Binding this site on the DUF3263 domain-containing protein from Nocardioides meant covering a hydrophobic patch set among charged side chains. Phenylalanine, tryptophan, isoleucine and leucine offered nonpolar surface, but the surrounding carboxylates and arginines would be costly to strip of water unless the binder supplied polar partners.

Target sequence: MEAITEGLTEFDREILELERQWWKYPAAKESAIRERWDISATRYYQLLNVLIDRPEALEYDPMLVRRLHRVRDARRDRRSQDRALST

Starting nanobody (VHH): QVQLVESGGGLVQAGGTLKLSCAASGSNISMRASAWYRQAPGKQRELVASISHRRPPKYADSVKGRFTISKDNAENTLYLRMNSLKPEDTAVYYCKALIEDLRGLDLYWGQGTQVTVSS

Residues were numbered sequentially along each chain, without an antibody numbering scheme. All structures were computer models, and effects on binding were predicted from them rather than measured.

In the starting model, binder L98, L105 and L107 in CDR3 gathered around target F11, while CDR1 and CDR2 met the stretch around target E35 to I39. Salt bridges joined binder K58 to target E35, binder K96 to target E10 and E14, and binder E100 to target R43. Each trial introduced mutations into the parent sequence, meaning the best binder so far, and was compared with it.

## Trial 1

R32->H + H53->S was predicted to improve binding. In CDR1, H32 kept the arginine's hydrogen bond to the backbone of target D38. In CDR2, S53 retained a backbone hydrogen bond to that aspartate and added one through its hydroxyl, a compact partner for a carboxylate. Binder A33 also exchanged its contacts with target D38 for a backbone-to-backbone hydrogen bond with target W37. Neither mutation could be credited alone, and both were carried forward.

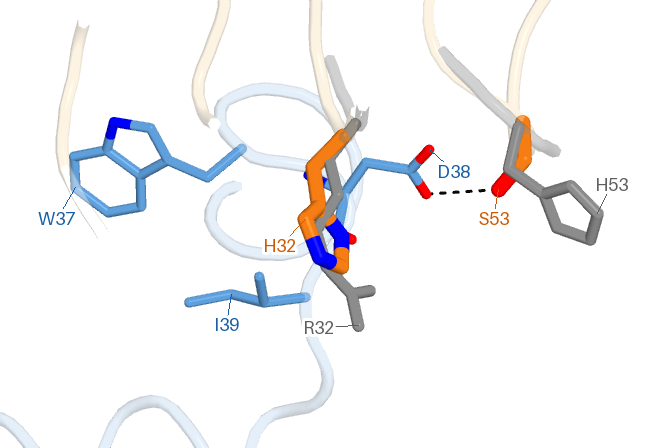
R32->H + H53->S beside target W37, D38 and I39, with old side chains in gray, new ones in orange and target residues in blue. Each close-up shows one of several predicted models, with close polar atoms joined by dashes; a bond that most other predictions lack is treated as absent in the text.

## Trial 2

S53->R + L105->V left computed binding about level. R53 replaced the serine's hydroxyl bond with a salt bridge to target D38, and V105 touched target L47 as well as F11. These changes may have been unimportant or may have offset each other, and the parent sequence was retained.

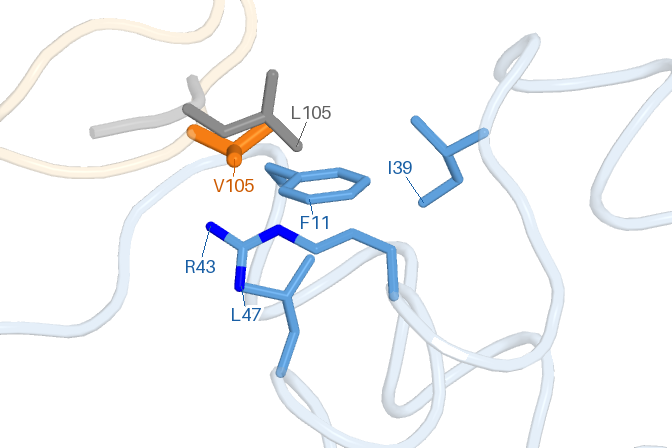
L105->V with target F11, I39, R43 and L47.

## Trial 3

With A33->L, computed binding went down. Like alanine, leucine at this CDR1 position lay against target W37 and formed a main-chain hydrogen bond with it. The contacts did not explain the loss, and alanine stayed.

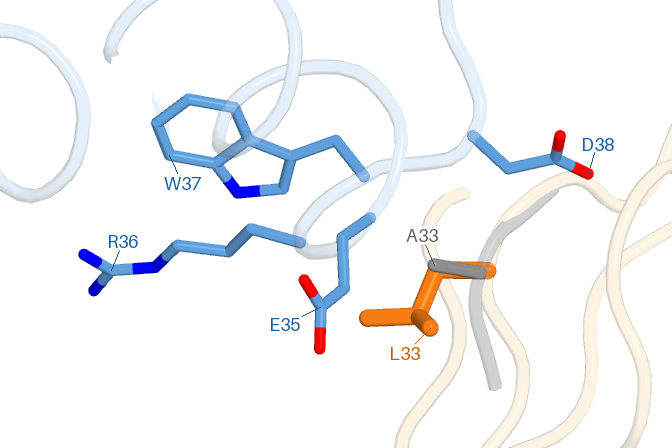
A33->L beside target E35, R36, W37 and D38.

## Trial 4

L105->I raised computed binding and entered the parent sequence. Leucine had touched only target F11, whereas isoleucine also reached target L47. Since the two are isomers, the gain probably came from shape, with branching nearer the backbone fitting this nonpolar surface better.

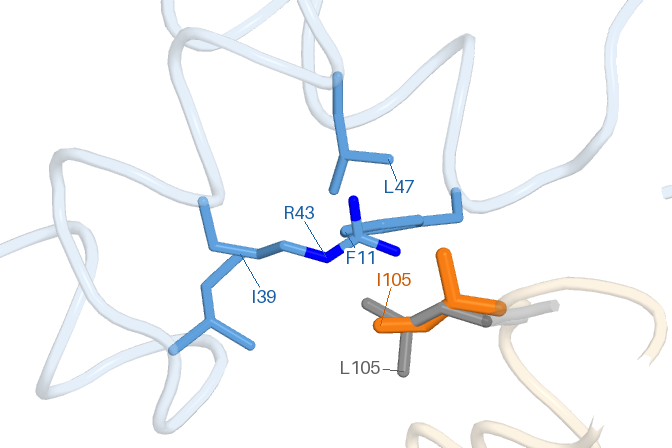
L105->I among target F11, I39, R43 and L47.

## Trial 5

S53->A + D106->G + L107->M was predicted to impair binding and was discarded. Alanine lacked the hydroxyl that had bonded to target D38. In the parent sequence, D106 had hydrogen-bonded to target T9 and the backbone of target F11, but glycine made no lasting contact. Methionine stayed against target E10 and F11 while losing E14. Any of these losses could have contributed.

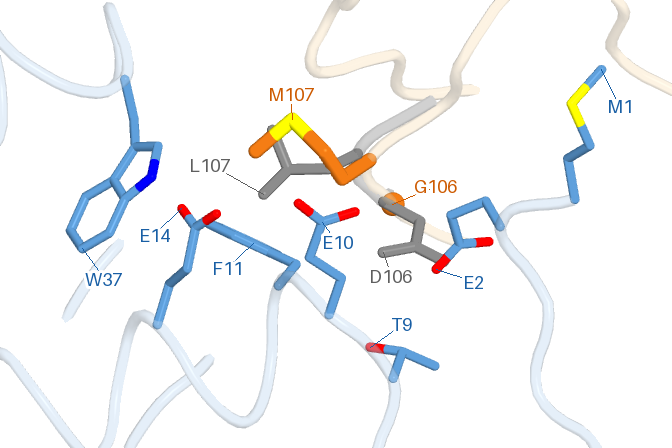
D106->G + L107->M near target T9, E10, F11 and E14.

## Trial 6

After A33->R + L98->H + D106->P, computed binding fell sharply, and none was kept. The binder could not be placed reliably, so its new contacts were unknown. Previously, A33 had rested on target W37, L98 on target F11 and W37, and D106 on target T9. Polar groups beside the aromatic rings, or proline's constraint on CDR3, were possible causes.

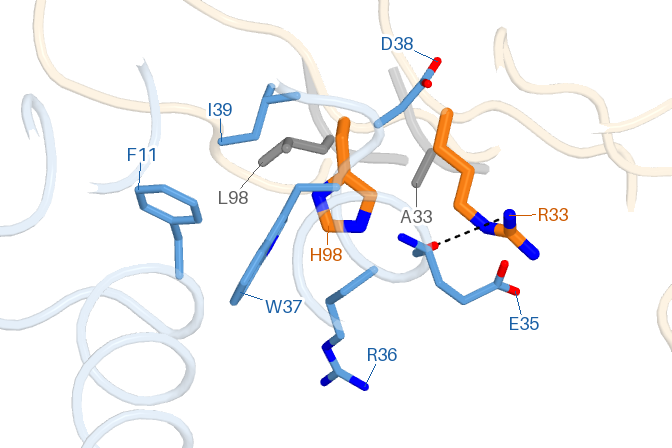
A33->R + L98->H with target F11, W37, D38 and I39.

## Trial 7

S53->K + L98->I was predicted to impair binding severely and was set aside. Lysine lay against target D38 without the serine's side-chain hydrogen bond, while isoleucine still met target F11 and W37. Elsewhere, binder K96 lost its salt bridge to target E10, and binder S52 and L107 lost contact with target D38 and E14, respectively. Such scattered losses suggested a shifted interface, though either mutation could have been responsible.

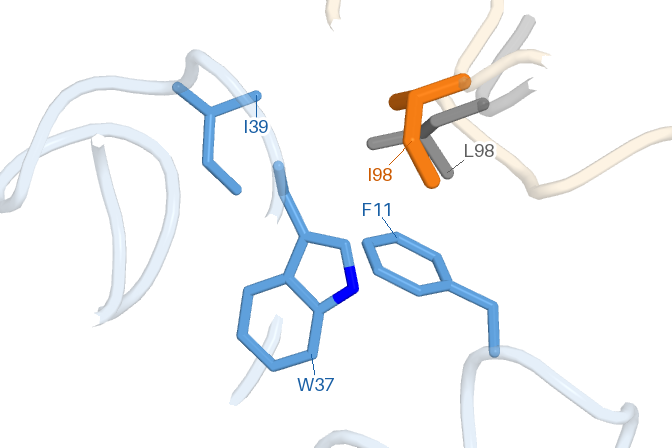
L98->I beside target F11, W37 and I39.

## Trial 8

D106->S made little difference to computed binding and was not adopted. Serine only grazed target T9 and F11, where aspartate had formed hydrogen bonds. Those bonds apparently gave little net benefit, perhaps because water could satisfy the same groups.

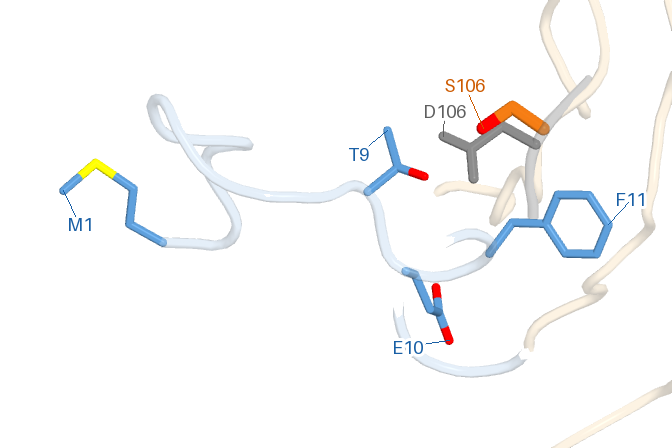
D106->S near target T9, E10 and F11.

## Trial 9

K58->H + I105->Y lowered computed binding, leaving the parent sequence unchanged. Histidine in CDR2 gave up the lysine's salt bridge to target E35 and found no stable replacement. Tyrosine kept the contacts with target F11 and L47 and extended to target I39 and R43. Either this wider coverage failed to repay the lost charge pair, or the ring itself fitted poorly.

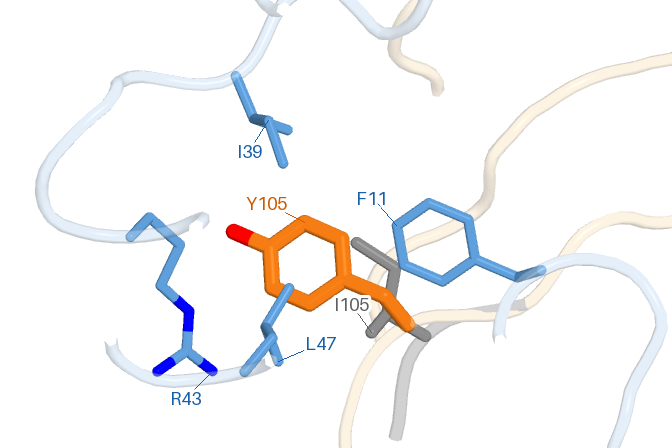
I105->Y among target F11, I39, R43 and L47.

## Trial 10

For L98->F + D106->Y, the prediction was a large loss of binding, and the pair was dropped. No dependable arrangement of the complex emerged. Larger rings might have disrupted the fit of L98 against target F11 and W37, or of D106 against target T9, but their effects could not be separated.

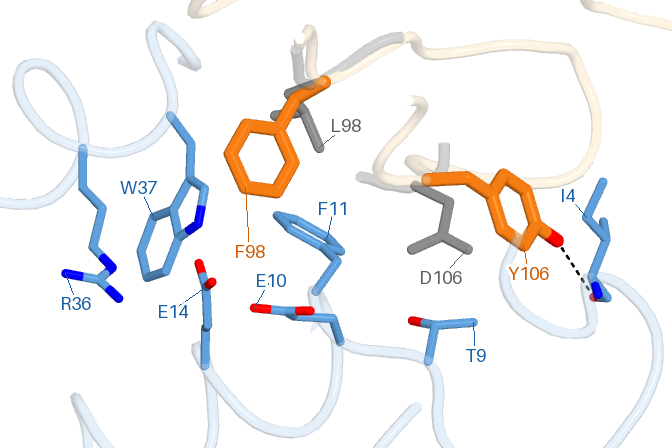
L98->F + D106->Y with target T9, E10, F11 and W37.

## Trial 11

L107->F was predicted to improve binding and was carried forward. Phenylalanine touched the same target residues as leucine, E10, F11 and E14, and its flat ring may have covered them more effectively. Binder S52 traded contact with target D38 for a hydrogen bond to the backbone of target R34. The gain came even though binder K96 lost its salt bridge to target E14 and binder W109 its hydrogen bond to target E10.

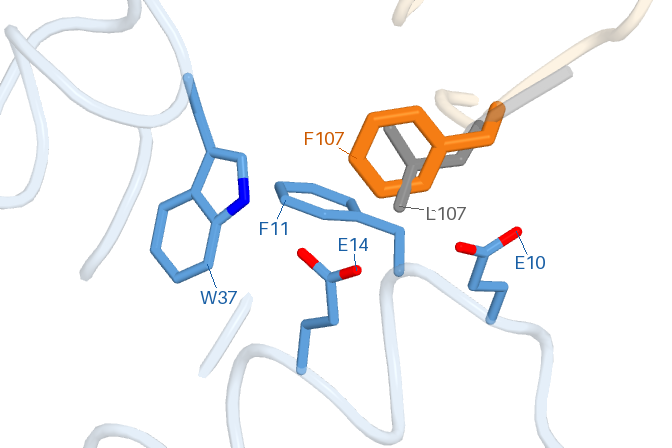
L107->F beside target E10, F11, E14 and W37.

## Trial 12

With R54->G + D106->Q + F107->Y, computed binding went up, and all three joined the parent sequence. Glycine removed a CDR2 positive charge that had sat close to target R34, plausibly relieving repulsion. Tyrosine preserved the ring contacts and added hydrogen bonds to target E14 and W37, as suits a hydroxyl able to donate and accept. Glutamine touched target T9 without the aspartate's hydrogen bonds. At target D38, binder framework residue K71 gained a salt bridge, while binder S53 lost its backbone hydrogen bond. The share of each mutation remained unresolved.

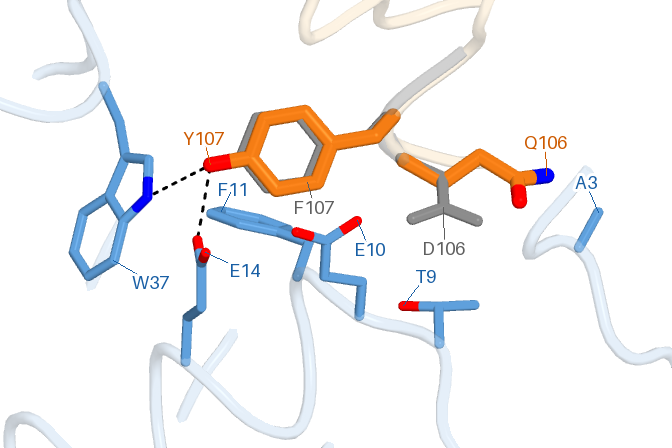
D106->Q + F107->Y with target T9, E10, F11, E14 and W37.

## Trial 13

L98->F, this time alone, sent computed binding steeply down and was rejected. The ring retained the leucine's contacts with target F11 and W37 and added target I39, but binder A33 lost its main-chain hydrogen bond to target W37. The extra bulk may have pushed the two backbones apart.

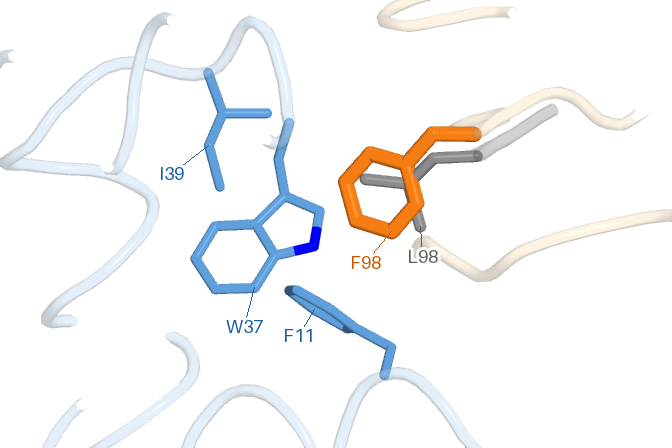
L98->F beside target F11, W37 and I39.

## Trial 14

R55->V left predicted binding essentially unchanged, and arginine stayed. Valine in this CDR2 position still leaned on target E35 but could not hydrogen-bond to its backbone. Neither that bond nor the positive charge appeared essential.

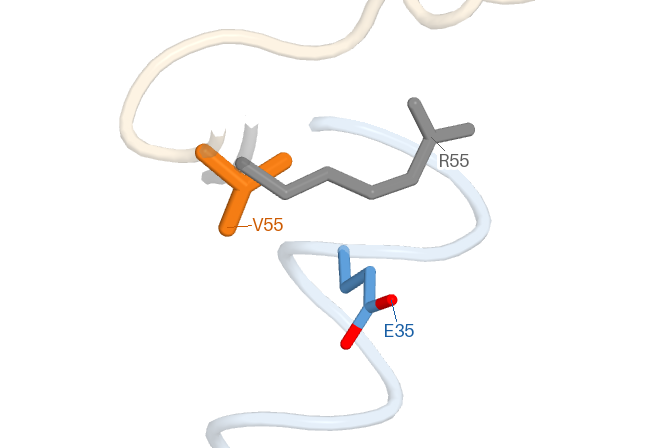
R55->V beside target E35.

## Trial 15

A33->S + G54->P + E100->N was predicted to impair binding and was not retained. S33 added a hydrogen bond to the backbone of target R36, and P54 came against target R34. However, N100 reduced the CDR3 salt bridge with target R43 to a hydrogen bond, and binder S53 lost its bond to target D38. These losses may have outweighed the additions, although no mutation was tested separately.

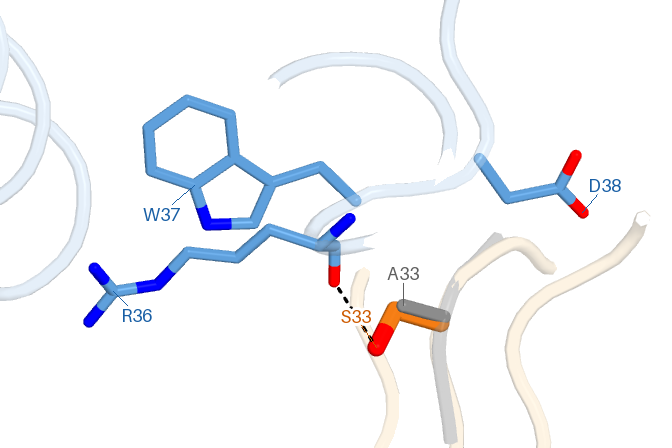
A33->S near target R36, W37 and D38.

## Trial 16

L98->Y caused a large drop in computed binding, so leucine remained. The complex was too uncertain for its contacts to be read. Together with the phenylalanine result, this suggested that the space beside target F11 and W37 accommodated an aromatic ring poorly.

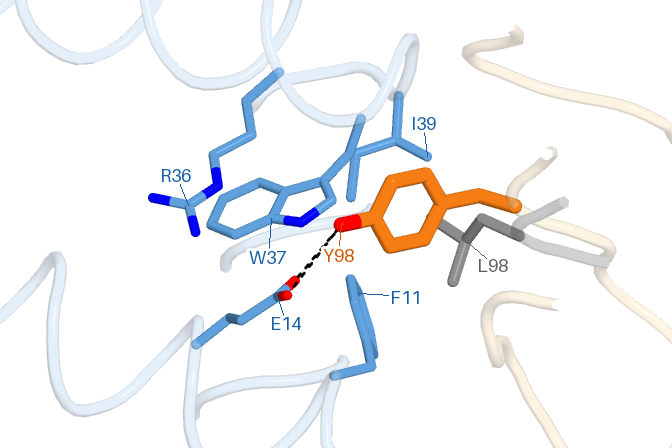
L98->Y with target F11, E14, R36, W37 and I39.

## Trial 17

With A33->Y, computed binding held about steady, and the parent sequence was kept. Tyrosine reproduced the alanine's packing and backbone hydrogen bond with target W37. Because so large a residue was tolerated, size alone could not explain the earlier loss with leucine.

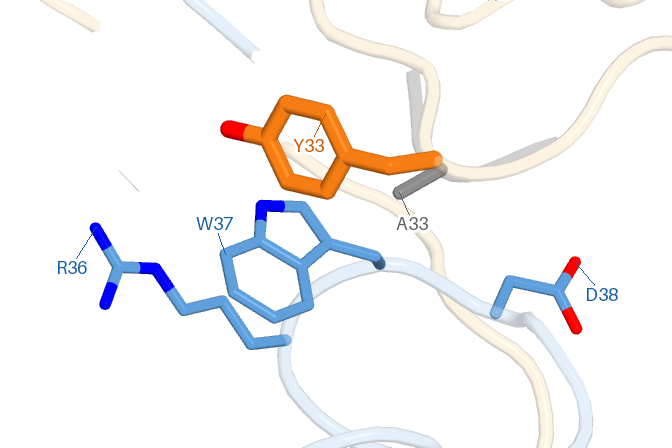
A33->Y beside target R36, W37 and D38.

## The final design and the preferences of the site

The best design came from trial 12 and was predicted to bind far better than the starting nanobody. It carried R32->H + H53->S + R54->G + L105->I + D106->Q + L107->Y, and its interface was modelled with confidence.

Final sequence: QVQLVESGGGLVQAGGTLKLSCAASGSNISMHASAWYRQAPGKQRELVASISSGRPPKYADSVKGRFTISKDNAENTLYLRMNSLKPEDTAVYYCKALIEDLRGIQYYWGQGTQVTVSS

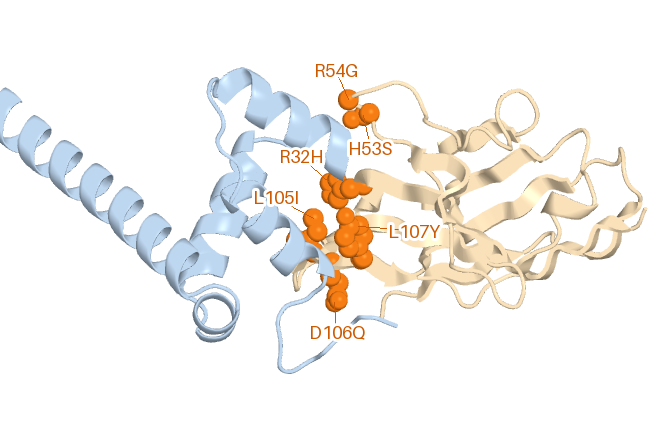
The whole final complex, with the target in pale blue, the binder in pale orange and side chains that differ from the start as orange spheres.

The predictions favored a closely fitted CDR3 cluster around target F11. This meant leucine at binder position 98 against target F11 and W37, isoleucine at 105 reaching target L47, and an aromatic ring at 107, where tyrosine could also hydrogen-bond to target E14 and W37. Position 98 appeared least forgiving, since every design that replaced its leucine fared far worse, although only phenylalanine and tyrosine were tested alone.

Around that cluster, the favored designs held target W37 through the backbone of binder A33, and target D38 through binder H32, a small hydroxyl at 53 and, finally, K71. They also paired binder K96 with target E10 and binder E100 with target R43. Binder positions 55 and 106 tolerated smaller side chains. The predictions argued against aromatic residues at 98 and leucine at 33 and, more tentatively because the evidence came from combined mutations, against a positive charge beside target R34 or removal of the charges at binder positions 58 and 100.